The most distinctive residue of this site is an asparagine, a polar side chain on a helix whose neighbours are largely greasy. It belongs to the PE domain-containing protein of Corynebacterium pyruviciproducens, the target here. The binder is a minibinder that lays two helices against the target's own helices.

Every structure and outcome below was computed, not measured, so each effect on binding should be read as a prediction drawn from modelled complexes.

Target sequence: MRIETGGAHRSLKRLRAELEALIEELHGSAPTVTSDMLGEGFASQAGIIVQQLHAIHEENIRRAEAFLEAVTRADEQVTQFERQDEEHSEVLAGVDGGGEA

Starting binder sequence: SLVRTIQQQFRLIALEVKAAGGSASPEMVENSAERVKAFIEIIKKNSSDPEAEVEELIESFEEFLRELGIDDETVERYKREFRAAA

Folding the sequences together gives this model.
Amino acid sequence: MRIETGGAHRSLKRLRAELEALIEELHGSAPTVTSDMLGEGFASQAGIIVQQLHAIHEENIRRAEAFLEAVTRADEQVTQFERQDEEHSEVLAGVDGGGEA
Amino acid sequence: SLVRTIQQQFRLIALEVKAAGGSASPEMVENSAERVKAFIEIIKKNSSDPEAEVEELIESFEEFLRELGIDDETVERYKREFRAAA
């Protein structure tokens, strides 16, 4: 079915762009964590909060990068499908014998 | 900041839901709301301006739900729950 390869490709390209922008923001937005803030922990609740923020931040990075990888694979599959569908259409057109004698 | 990290997580989740067809499960919404409540408690105990940070977090969750297409009545219910928890 030839209907949606262009639309799927555009949607995946848009999603990739948004996800890449978010990943760039994540790498530039790491919580400011110093050894002083994480030193022995007993001195303040701020140290505990910073540890939790750091964990969530790293989770966001891992999850976003895994998602980007999945989207990239989906885009590659759509591209491969487009090539196969184009070859199939050319074969059918030749067999159907268009109007040519 | 603490709110920025959560905002980024909400953006990521919204992208994932949109890619999967744009339907948020009630379970996923409730799990996200529980995370907001947990952070409200952390903000209350540790922030120098907890009222401002809690409101920023609530606004971020509201935006997240609107992006997911959640109805206004449900959004307002969660906002009331979060303000009561604060």
């Amino acid at each position: 079915m030839r209907i949606e390869t262009g639309g799927a490709h555009r949607s995946l390209k848009r999603l990739r762009a948004e996800l890449e922008a978010l990943i760039e923001e994540l790498h530039g937005s790491a919580p400011t964590v110093t050894s002083d803030m994480l030193g022995e922990g007993f001195a303040s609740q701020a140290g505990i909060i910073v540890q939790q923020l750091h964990a969530i931040h790293e989770e966001n990075i891992r999850r976003a990068e895994a998602f980007l990888e999945a989207v990239t694979r989906a885009d590659e599959q759509v591209t491969q499908f487009e090539r196969q569908d184009e070859e199939h259409s050319e074969v059918l057109a030749g067999v159907d014998g268009g109007g040519e004698a | 900041s603490l709110v920025r990290t959560i905002q980024q997580q909400f953006r990521l989740i919204a992208l994932e839901v949109k890619a999967a067809g744009g339907s948020a499960s009630p379970e996923m919404v409730e799990n996200s709301a529980e995370r907001v409540k947990a952070f409200i408690e952390i903000i209350k105990k540790n922030s120098s301006d907890p009222e401002a940070e809690v409101e920023e977090l609530i606004e971020s969750f509201e935006e997240f739900l609107r992006e997911l297409g959640i109805d206004d009545e449900t959004v307002e219910r969660y906002k009331r729950e979060f303000r009561a928890a604060a």

The asparagine is target Asn60. In the starting model, binder Gln9 hydrogen-bonded to it, and the backbone of binder Thr5 did the same. Around this polar point, binder helix 1 set Leu12 and Leu15 against a nonpolar surface that included target Leu15 and Leu22. Two salt bridges flanked it: binder Arg11 with target Glu25, and binder Glu16 with target Arg63. Binder helix 2 placed Phe39 on target Ile56, and Ile42 and Asn46 on target Ile49. This design was the first baseline.

### Gln9Tyr + Leu12Phe

Evaluated with Gln9Tyr + Leu12Phe, the mutant was predicted to bind far more weakly than the baseline, which was kept. Gln9 had hydrogen-bonded to target Asn60, while Leu12 had packed against target Leu22, Asn60, Arg63 and Ala64. The mutant could not be placed reliably on the target, so its new contacts cannot be read. Two larger aromatic rings on one helix face were possibly too bulky for the space.

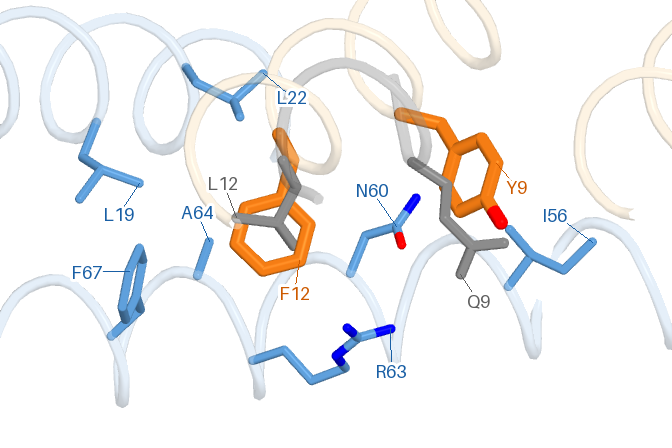
Gln9Tyr and Leu12Phe near target Leu22, Asn60, Arg63 and Ala64, with old side chains in gray, new ones in orange and target residues in blue. Only one of the repeated predictions is pictured each time, with dashes for its possible hydrogen bonds; the text follows the consensus of the predictions, so the two can differ.

### Arg4Asn + Arg35Trp

Upon Arg4Asn + Arg35Trp, the complex was predicted to form less readily than the baseline, which stood. On helix 1, Arg4 had packed on target Ser29; the shorter Asn4 only grazed it. On helix 2, Trp35 gained packing on target Ile56, where Arg35 had made only slight contact. Gln9 meanwhile lost its hydrogen bond to target Asn60. The added aromatic contact apparently did not make up for the losses, though the two mutations cannot be separated.

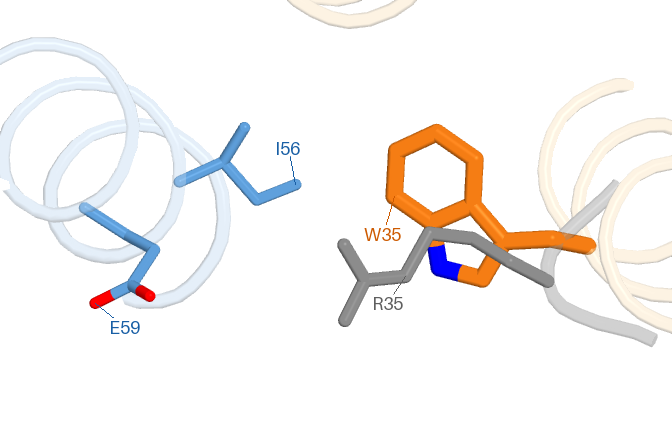
Arg35Trp beside target Ile56 and Glu59.

### Leu15Tyr + Ala19Val

For Leu15Tyr + Ala19Val, predicted binding deteriorated greatly relative to the baseline, which was retained. Leu15 had packed on target Leu15 and Glu18, and Ala19 on target Phe67, all through helix 1. No trustworthy placement of the mutant emerged, so the fate of these contacts is unknown. The added bulk, and the hydroxyl brought to a nonpolar patch, may have been poorly accommodated.

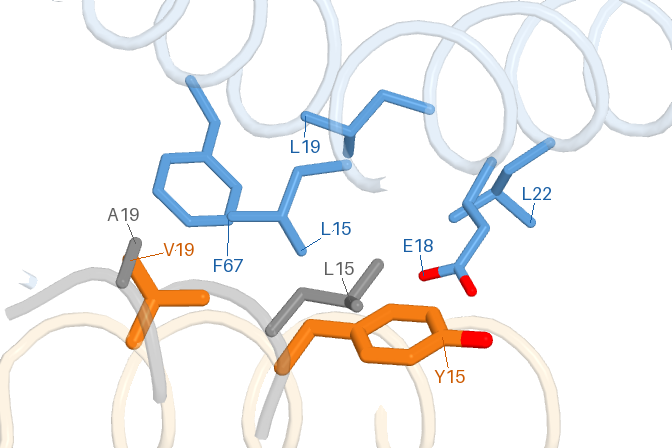
Leu15Tyr and Ala19Val near target Leu15, Glu18, Leu19, Leu22 and Phe67.

### Arg11Leu + Leu15Ala

Following Arg11Leu + Leu15Ala, the binder was predicted to bind the target more weakly, and the baseline did not change. Arg11 had packed on target Leu22 and formed a salt bridge with target Glu25; Leu11 held no lasting contact. Ala15 gave up target Leu15 and Glu18 and touched target Phe67 instead. An uncharged leucine cannot pair with Glu25, which probably contributed, as may the smaller side chain at position 15.

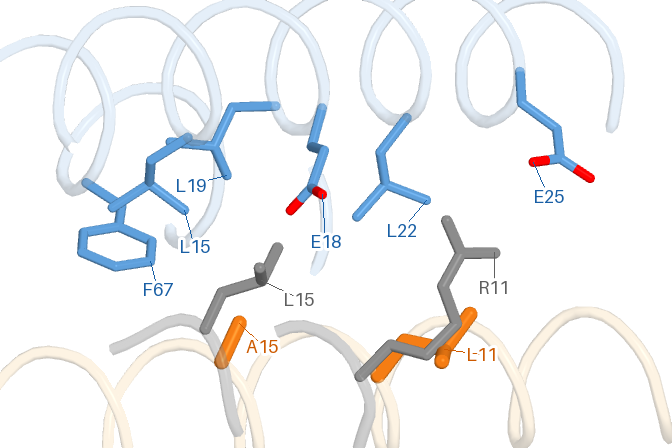
Arg11Leu and Leu15Ala near target Leu15, Glu18, Leu22, Glu25 and Phe67.

### Glu16Leu + Asn46Ser

It was Glu16Leu + Asn46Ser whose consequences were modelled next: binding was predicted to worsen, and the baseline was kept. Glu16 had bridged to target Arg63 and packed on it and on target Phe67; Leu16 kept only Phe67. On helix 2, Asn46 had packed on target Ile49, whereas Ser46 made marginal contact with target Leu38 and Phe42. Binder Lys45 newly packed on target Phe42. Losing the negative charge opposite Arg63 is a likely part of the cost.

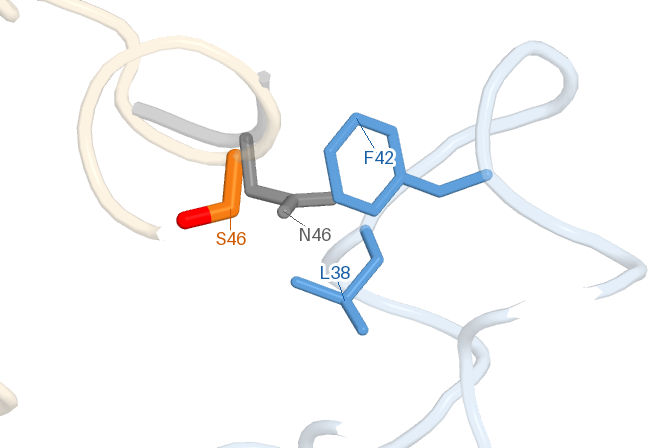
Asn46Ser near target Leu38 and Phe42, with the old binder laid onto the new pose.

### Leu2Ala + Glu41Leu

Evaluated with Leu2Ala + Glu41Leu, the mutant was predicted to bind more strongly than the baseline and replaced it. Near the start of helix 1, Ala2 still packed on target Leu53, as Leu2 had. On helix 2, neither Glu41 nor Leu41 held a steady contact with the target. The direct contacts therefore do not explain the gain, and it cannot be assigned to either mutation.

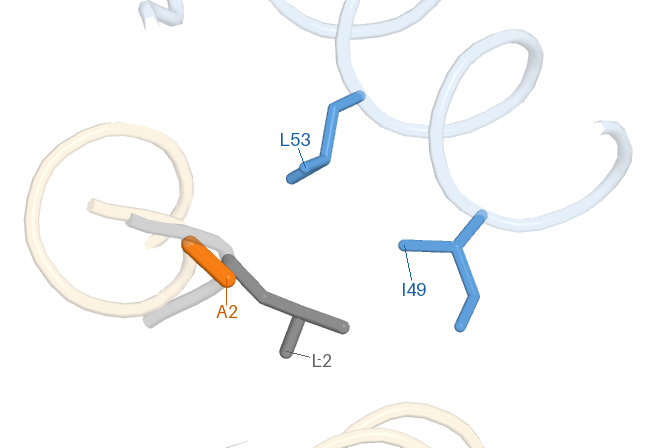
Leu2Ala beside target Ile49 and Leu53.

### Glu16Tyr + Ile42Trp

Upon Glu16Tyr + Ile42Trp, the complex was predicted to form less readily, so the baseline was unchanged. The side chain of Tyr16 hydrogen-bonded to the backbone of target Arg63 and kept Phe67, but the salt bridge was gone. Trp42 retained target Ile49 and added Val33. Gln9 lost its packing on target Asn60. Tyrosine could not replace glutamate's charge beside Arg63, a plausible contributor despite the wider reach of Trp42.

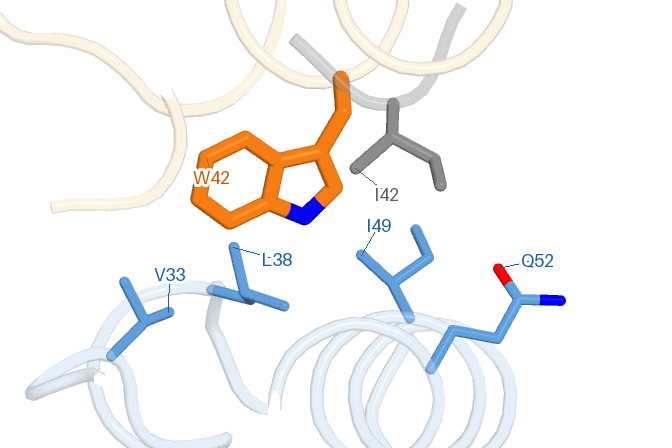
Ile42Trp near target Val33, Leu38, Ile49 and Gln52.

### Gln8Leu + Lys45Leu

For Gln8Leu + Lys45Leu, predicted binding improved relative to the baseline, and this mutant took its place. Gln8 had packed on target Leu22 and Leu26 and hydrogen-bonded to target Ser29; Leu8 gave up that bond but packed on Leu22, Glu25 and Leu26. Leu45 gained target Phe42. Arg4 exchanged Ser29 for a salt bridge with target Glu25, and Ala38 and Leu41 now packed on target Ile49. Thr5 lost its packing on target Ile56 and its backbone hydrogen bond to Asn60. Added nonpolar contact probably helped, but the two mutations were not tested apart.

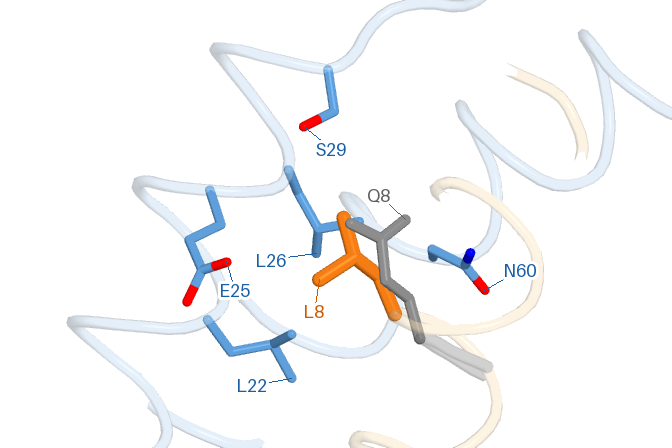
Gln8Leu near target Leu22, Glu25, Leu26, Ser29 and Asn60.

### Arg35Lys + Phe39Lys

Following Arg35Lys + Phe39Lys, the binder was predicted to bind the target far more weakly, and the baseline was retained. Phe39 had packed on target Ile49, Leu53 and Ile56; Lys39 made only faint contact with Leu53. Lys35 lost Arg35's packing on Ile56. Thr5 regained its Ile56 packing and its backbone hydrogen bond to Asn60, while Ile42 lost target Val50. Placing a charged lysine where an aromatic ring had met nonpolar residues is a likely cause.

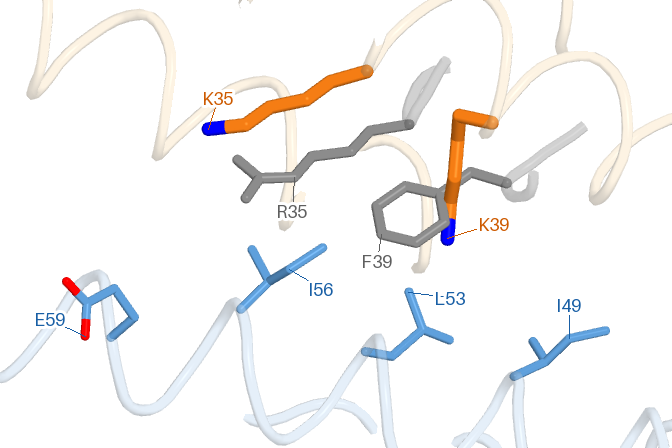
Arg35Lys and Phe39Lys near target Ile49, Leu53, Ile56 and Glu59.

### Arg4Ile + Thr5Gln

It was Arg4Ile + Thr5Gln that the next model examined: binding was predicted to worsen greatly, and the baseline stood. Arg4's salt bridge with target Glu25 disappeared, leaving Ile4 in slight contact with Ser29. Gln5's side chain hydrogen-bonded to the backbone of Ser29, and its own backbone bonded to Asn60, yet packing on Leu53 was lost. Ala2 also left Leu53, Leu15 left Leu19, and Ala38 left Ile49, while Leu12 gained Arg63. Loss of charge pairing at position 4 may have contributed; the new hydrogen bonds evidently did not compensate.

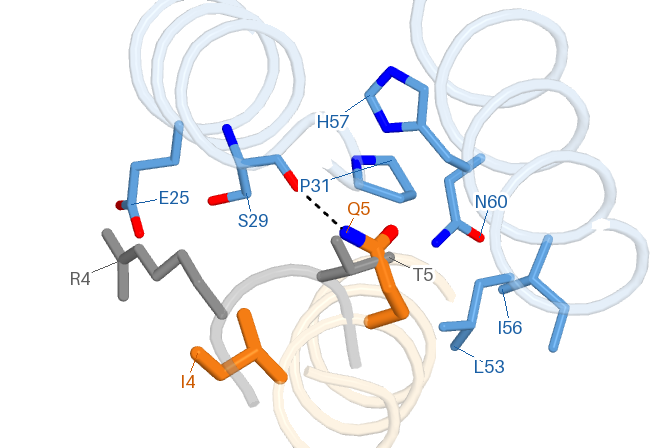
Arg4Ile and Thr5Gln near target Glu25, Ser29, Leu53, His57 and Asn60.

### Arg4Ser + Leu8Phe

Evaluated with Arg4Ser + Leu8Phe, the mutant was predicted to bind far more weakly than the baseline, which remained in place. Ser4 had no steady target contact, so the salt bridge with Glu25 was lost. Phe8 kept target Glu25 and Leu26 but traded Leu22 for Ser29. Thr5 regained Ile56 and its backbone hydrogen bond to Asn60, while Gln9, Ala38 and Ile42 lost packing on Asn60, Ile49 and Val50 respectively. The larger ring at position 8 may have fitted less well than leucine.

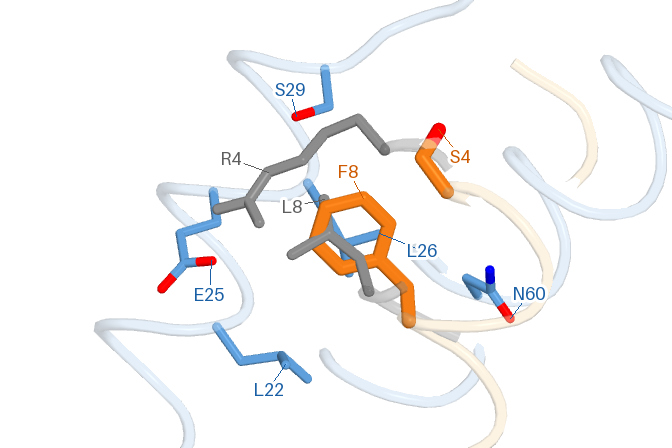
Arg4Ser and Leu8Phe near target Leu22, Glu25, Leu26 and Ser29.

### Gln9Asn + Asn46Ser

Upon Gln9Asn + Asn46Ser, the complex was predicted to form about as readily as the baseline, which was kept. Asn9 preserved the hydrogen bond to target Asn60 and packed on Ile56 instead of Asn60. Asn46 had packed on target Val33 and Leu38; Ser46 only brushed Val33. Leu12 gained Arg63, and Leu41 lost Ile49. Retaining an amide at position 9 plausibly helped preserve the polar contact.

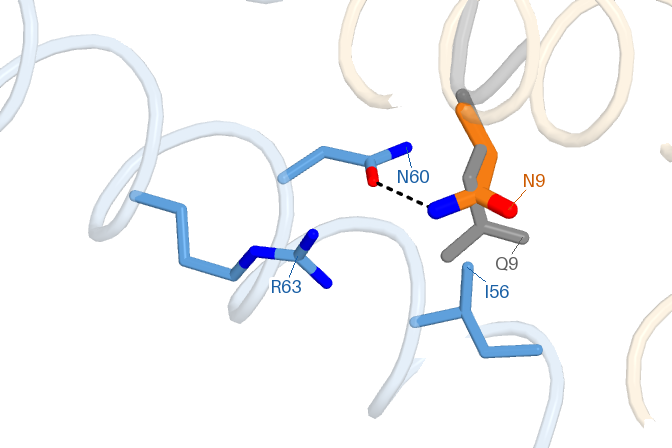
Gln9Asn near target Ile56, Asn60 and Arg63.

### Phe39Tyr + Leu41Asn

For Phe39Tyr + Leu41Asn, predicted binding deteriorated relative to the baseline, which was unchanged. Tyr39's side chain gained a hydrogen bond to the backbone of target Leu53 and kept Leu53 and Ile56, but lost Ile49. Asn41 lost Leu41's packing on target Gln45 and Ile49. Ala38 also left Ile49, and Ile42 left Val50. The polar groups probably suited this nonpolar patch less well.

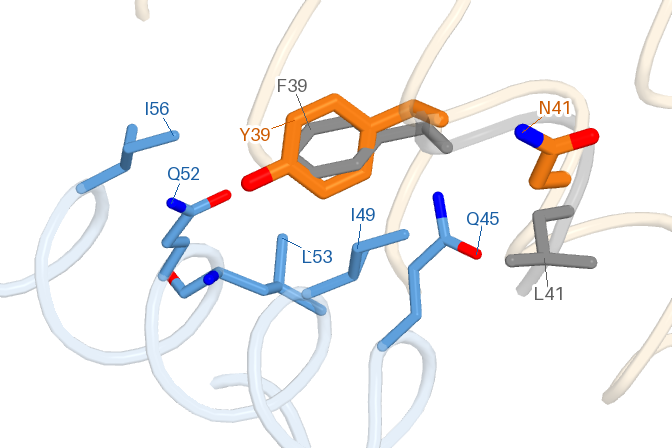
Phe39Tyr and Leu41Asn near target Gln45, Ile49, Leu53 and Ile56.

### Asn31Leu + Ile42Leu

Following Asn31Leu + Ile42Leu, the binder was predicted to bind the target more strongly, and this mutant became the baseline. Position 31, on helix 2, had no steady target contact before or after. Leu42 kept target Ile49 but lost Val50. Thr5's backbone hydrogen bond to Asn60 returned. These modest changes do not clearly explain the gain, and neither mutation can claim it.

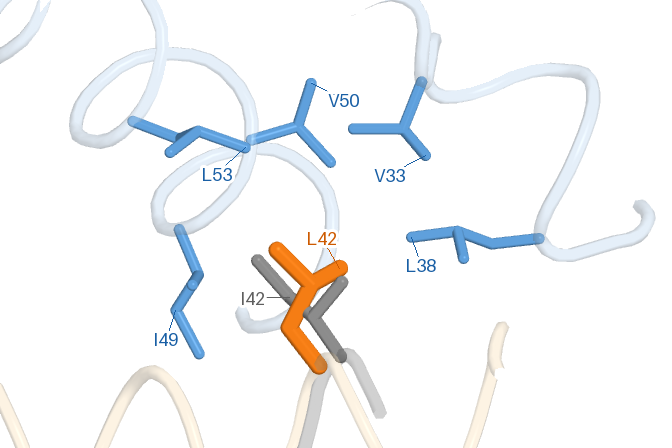
Ile42Leu near target Val33, Leu38, Ile49, Val50 and Leu53.

### Leu8Ile + Phe39Tyr

It was Leu8Ile + Phe39Tyr whose effect was computed next: binding was predicted to worsen greatly, and the baseline was retained. Ile8 kept target Glu25 and Leu26 but lost Leu22. Tyr39 kept Ile49, Leu53 and Ile56, and its side chain hydrogen-bonded to the backbone of Leu53. Gln9 gained Ile56. The contacts do not account for so large a loss.

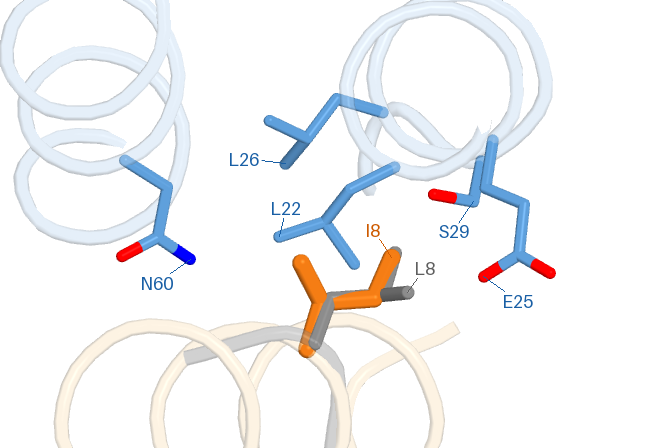
Leu8Ile near target Leu22, Glu25, Leu26, Ser29 and Asn60.

### Leu15Tyr + Glu16Gln

Evaluated with Leu15Tyr + Glu16Gln, the mutant was predicted to bind far more weakly than the baseline, which stood. Tyr15 left target Leu15, Glu18 and Leu19 for Leu22 and Phe67. Gln16 hydrogen-bonded to Arg63 and packed on it and Phe67, but could not form the salt bridge. Arg11 lost Leu22, while Arg35 gained a salt bridge with target Glu59. Neutralizing position 16 probably weakened its pairing with Arg63, though Tyr15's share is unresolved.

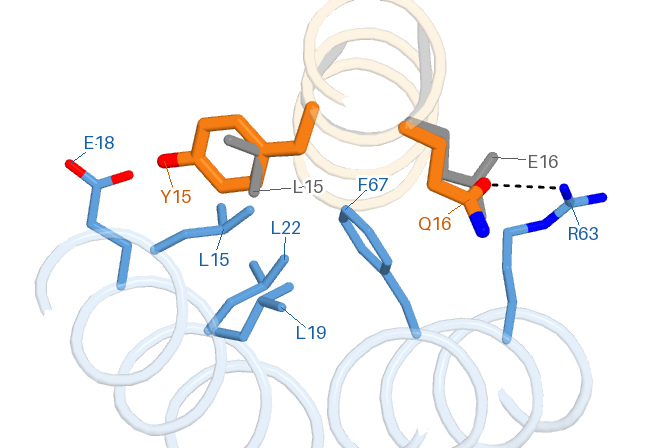
Leu15Tyr and Glu16Gln near target Leu15, Glu18, Leu19, Arg63 and Phe67.

### Arg35Lys + Ala38Ser

Upon Arg35Lys + Ala38Ser, the complex was predicted to form about as readily as before, and the baseline was kept. Lys35 still packed on target Ile56, and Ser38 still packed on Ile49. Both replacements were conservative in size or charge, which fits the small effect.

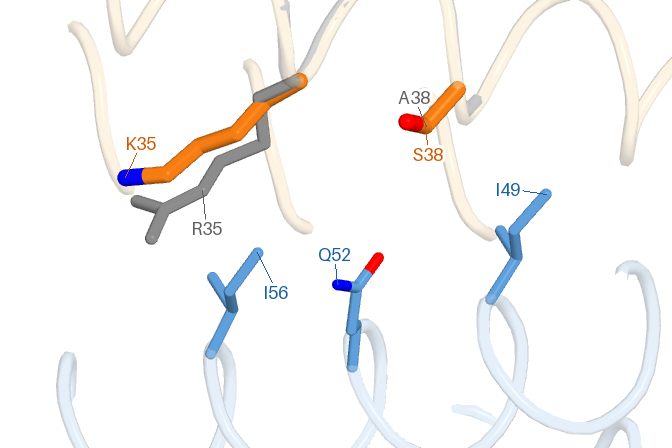
Arg35Lys and Ala38Ser near target Ile49, Gln52 and Ile56.

### Thr5His + Leu12Val

For Thr5His + Leu12Val, predicted binding deteriorated greatly relative to the baseline, which did not change. His5's side chain hydrogen-bonded to the backbone of target Ser29; it packed on Ser29 and Pro31 and kept Leu53, His57 and the backbone bond to Asn60, but lost Ile56. Val12 kept Leu22 and Ala64 while exchanging Asn60 for Arg63. Elsewhere, Ala2 left Leu53, and Ala38 and Phe39 left Ile49; Arg35 gained a salt bridge with Glu59, and Leu42 gained Leu53. This mixture of gains and losses does not explain the size of the effect.

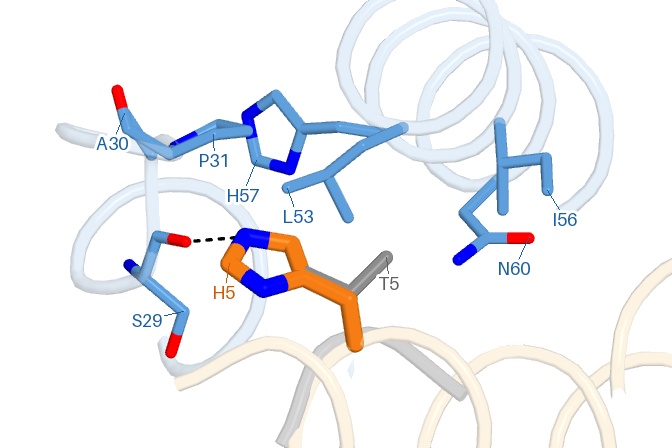
Thr5His near target Ser29, Pro31, Leu53, His57 and Asn60.

### Arg11His + Leu41Glu

Following Arg11His + Leu41Glu, the binder was predicted to bind the target more weakly, and the baseline was retained. Arg11 had packed on target Leu22 and bridged to Glu25; His11 made only slight contact with Leu22. Glu41 lost Leu41's packing on Ile49. Loss of the salt bridge at position 11 likely mattered, although the change at position 41 may have added to it.

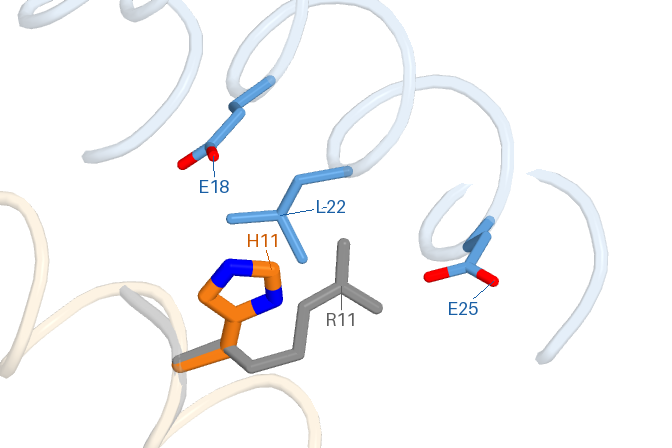
Arg11His near target Glu18, Leu22 and Glu25.

### The final design

The overall best was the mutant that introduced Asn31Leu + Ile42Leu, which also carried Leu2Ala, Gln8Leu, Glu41Leu and Lys45Leu. It was predicted to bind far more strongly than the starting design.

Final binder sequence: SAVRTIQLQFRLIALEVKAAGGSASPEMVELSAERVKAFILLIKLNSSDPEAEVEELIESFEEFLRELGIDDETVERYKREFRAAA

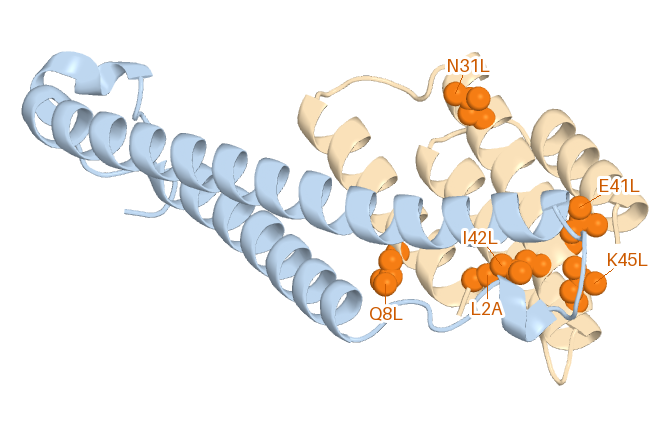
The whole final complex, with the target in pale blue, the binder in pale orange and the side chains that differ from the start as orange spheres.

### What this target wants from a binder

The predictions favor a nonpolar helix 1 face with charges at its edges. Leucine at binder positions 8, 12 and 15 suits target Leu22 and its neighbours; every replacement tried for these leucines accompanied weaker predicted binding, though always with a second mutation. Arg11 opposite target Glu25 and Glu16 opposite target Arg63 are best kept, since the neutral or weakly charged substitutes tried there all lost the salt bridge. Position 9 favors a side chain that can hydrogen-bond to Asn60: asparagine was tolerated, whereas tyrosine appeared in a failed placement. Small Thr5 is also worth keeping, and Arg4 looks useful, although its contacts shifted between models.

On helix 2, the predictions favor Phe39 against target Ile49, Leu53 and Ile56, with leucine at 41 and 42 beside Ile49. Lysine at 39 looks particularly risky, because lysine at 35 was tolerated in a later pairing. Positions 35, 38 and 46 appear more forgiving of modest changes. The main things to avoid are charge or added polarity in the nonpolar patch, loss of the charged pairs, and extra bulk on helix 1. A new hydrogen bond or a wider contact did not reliably bring stronger predicted binding. Because mutations were tested in pairs, these preferences remain provisional, and the benefits of Ala2, Leu31 and Leu45 have not been isolated.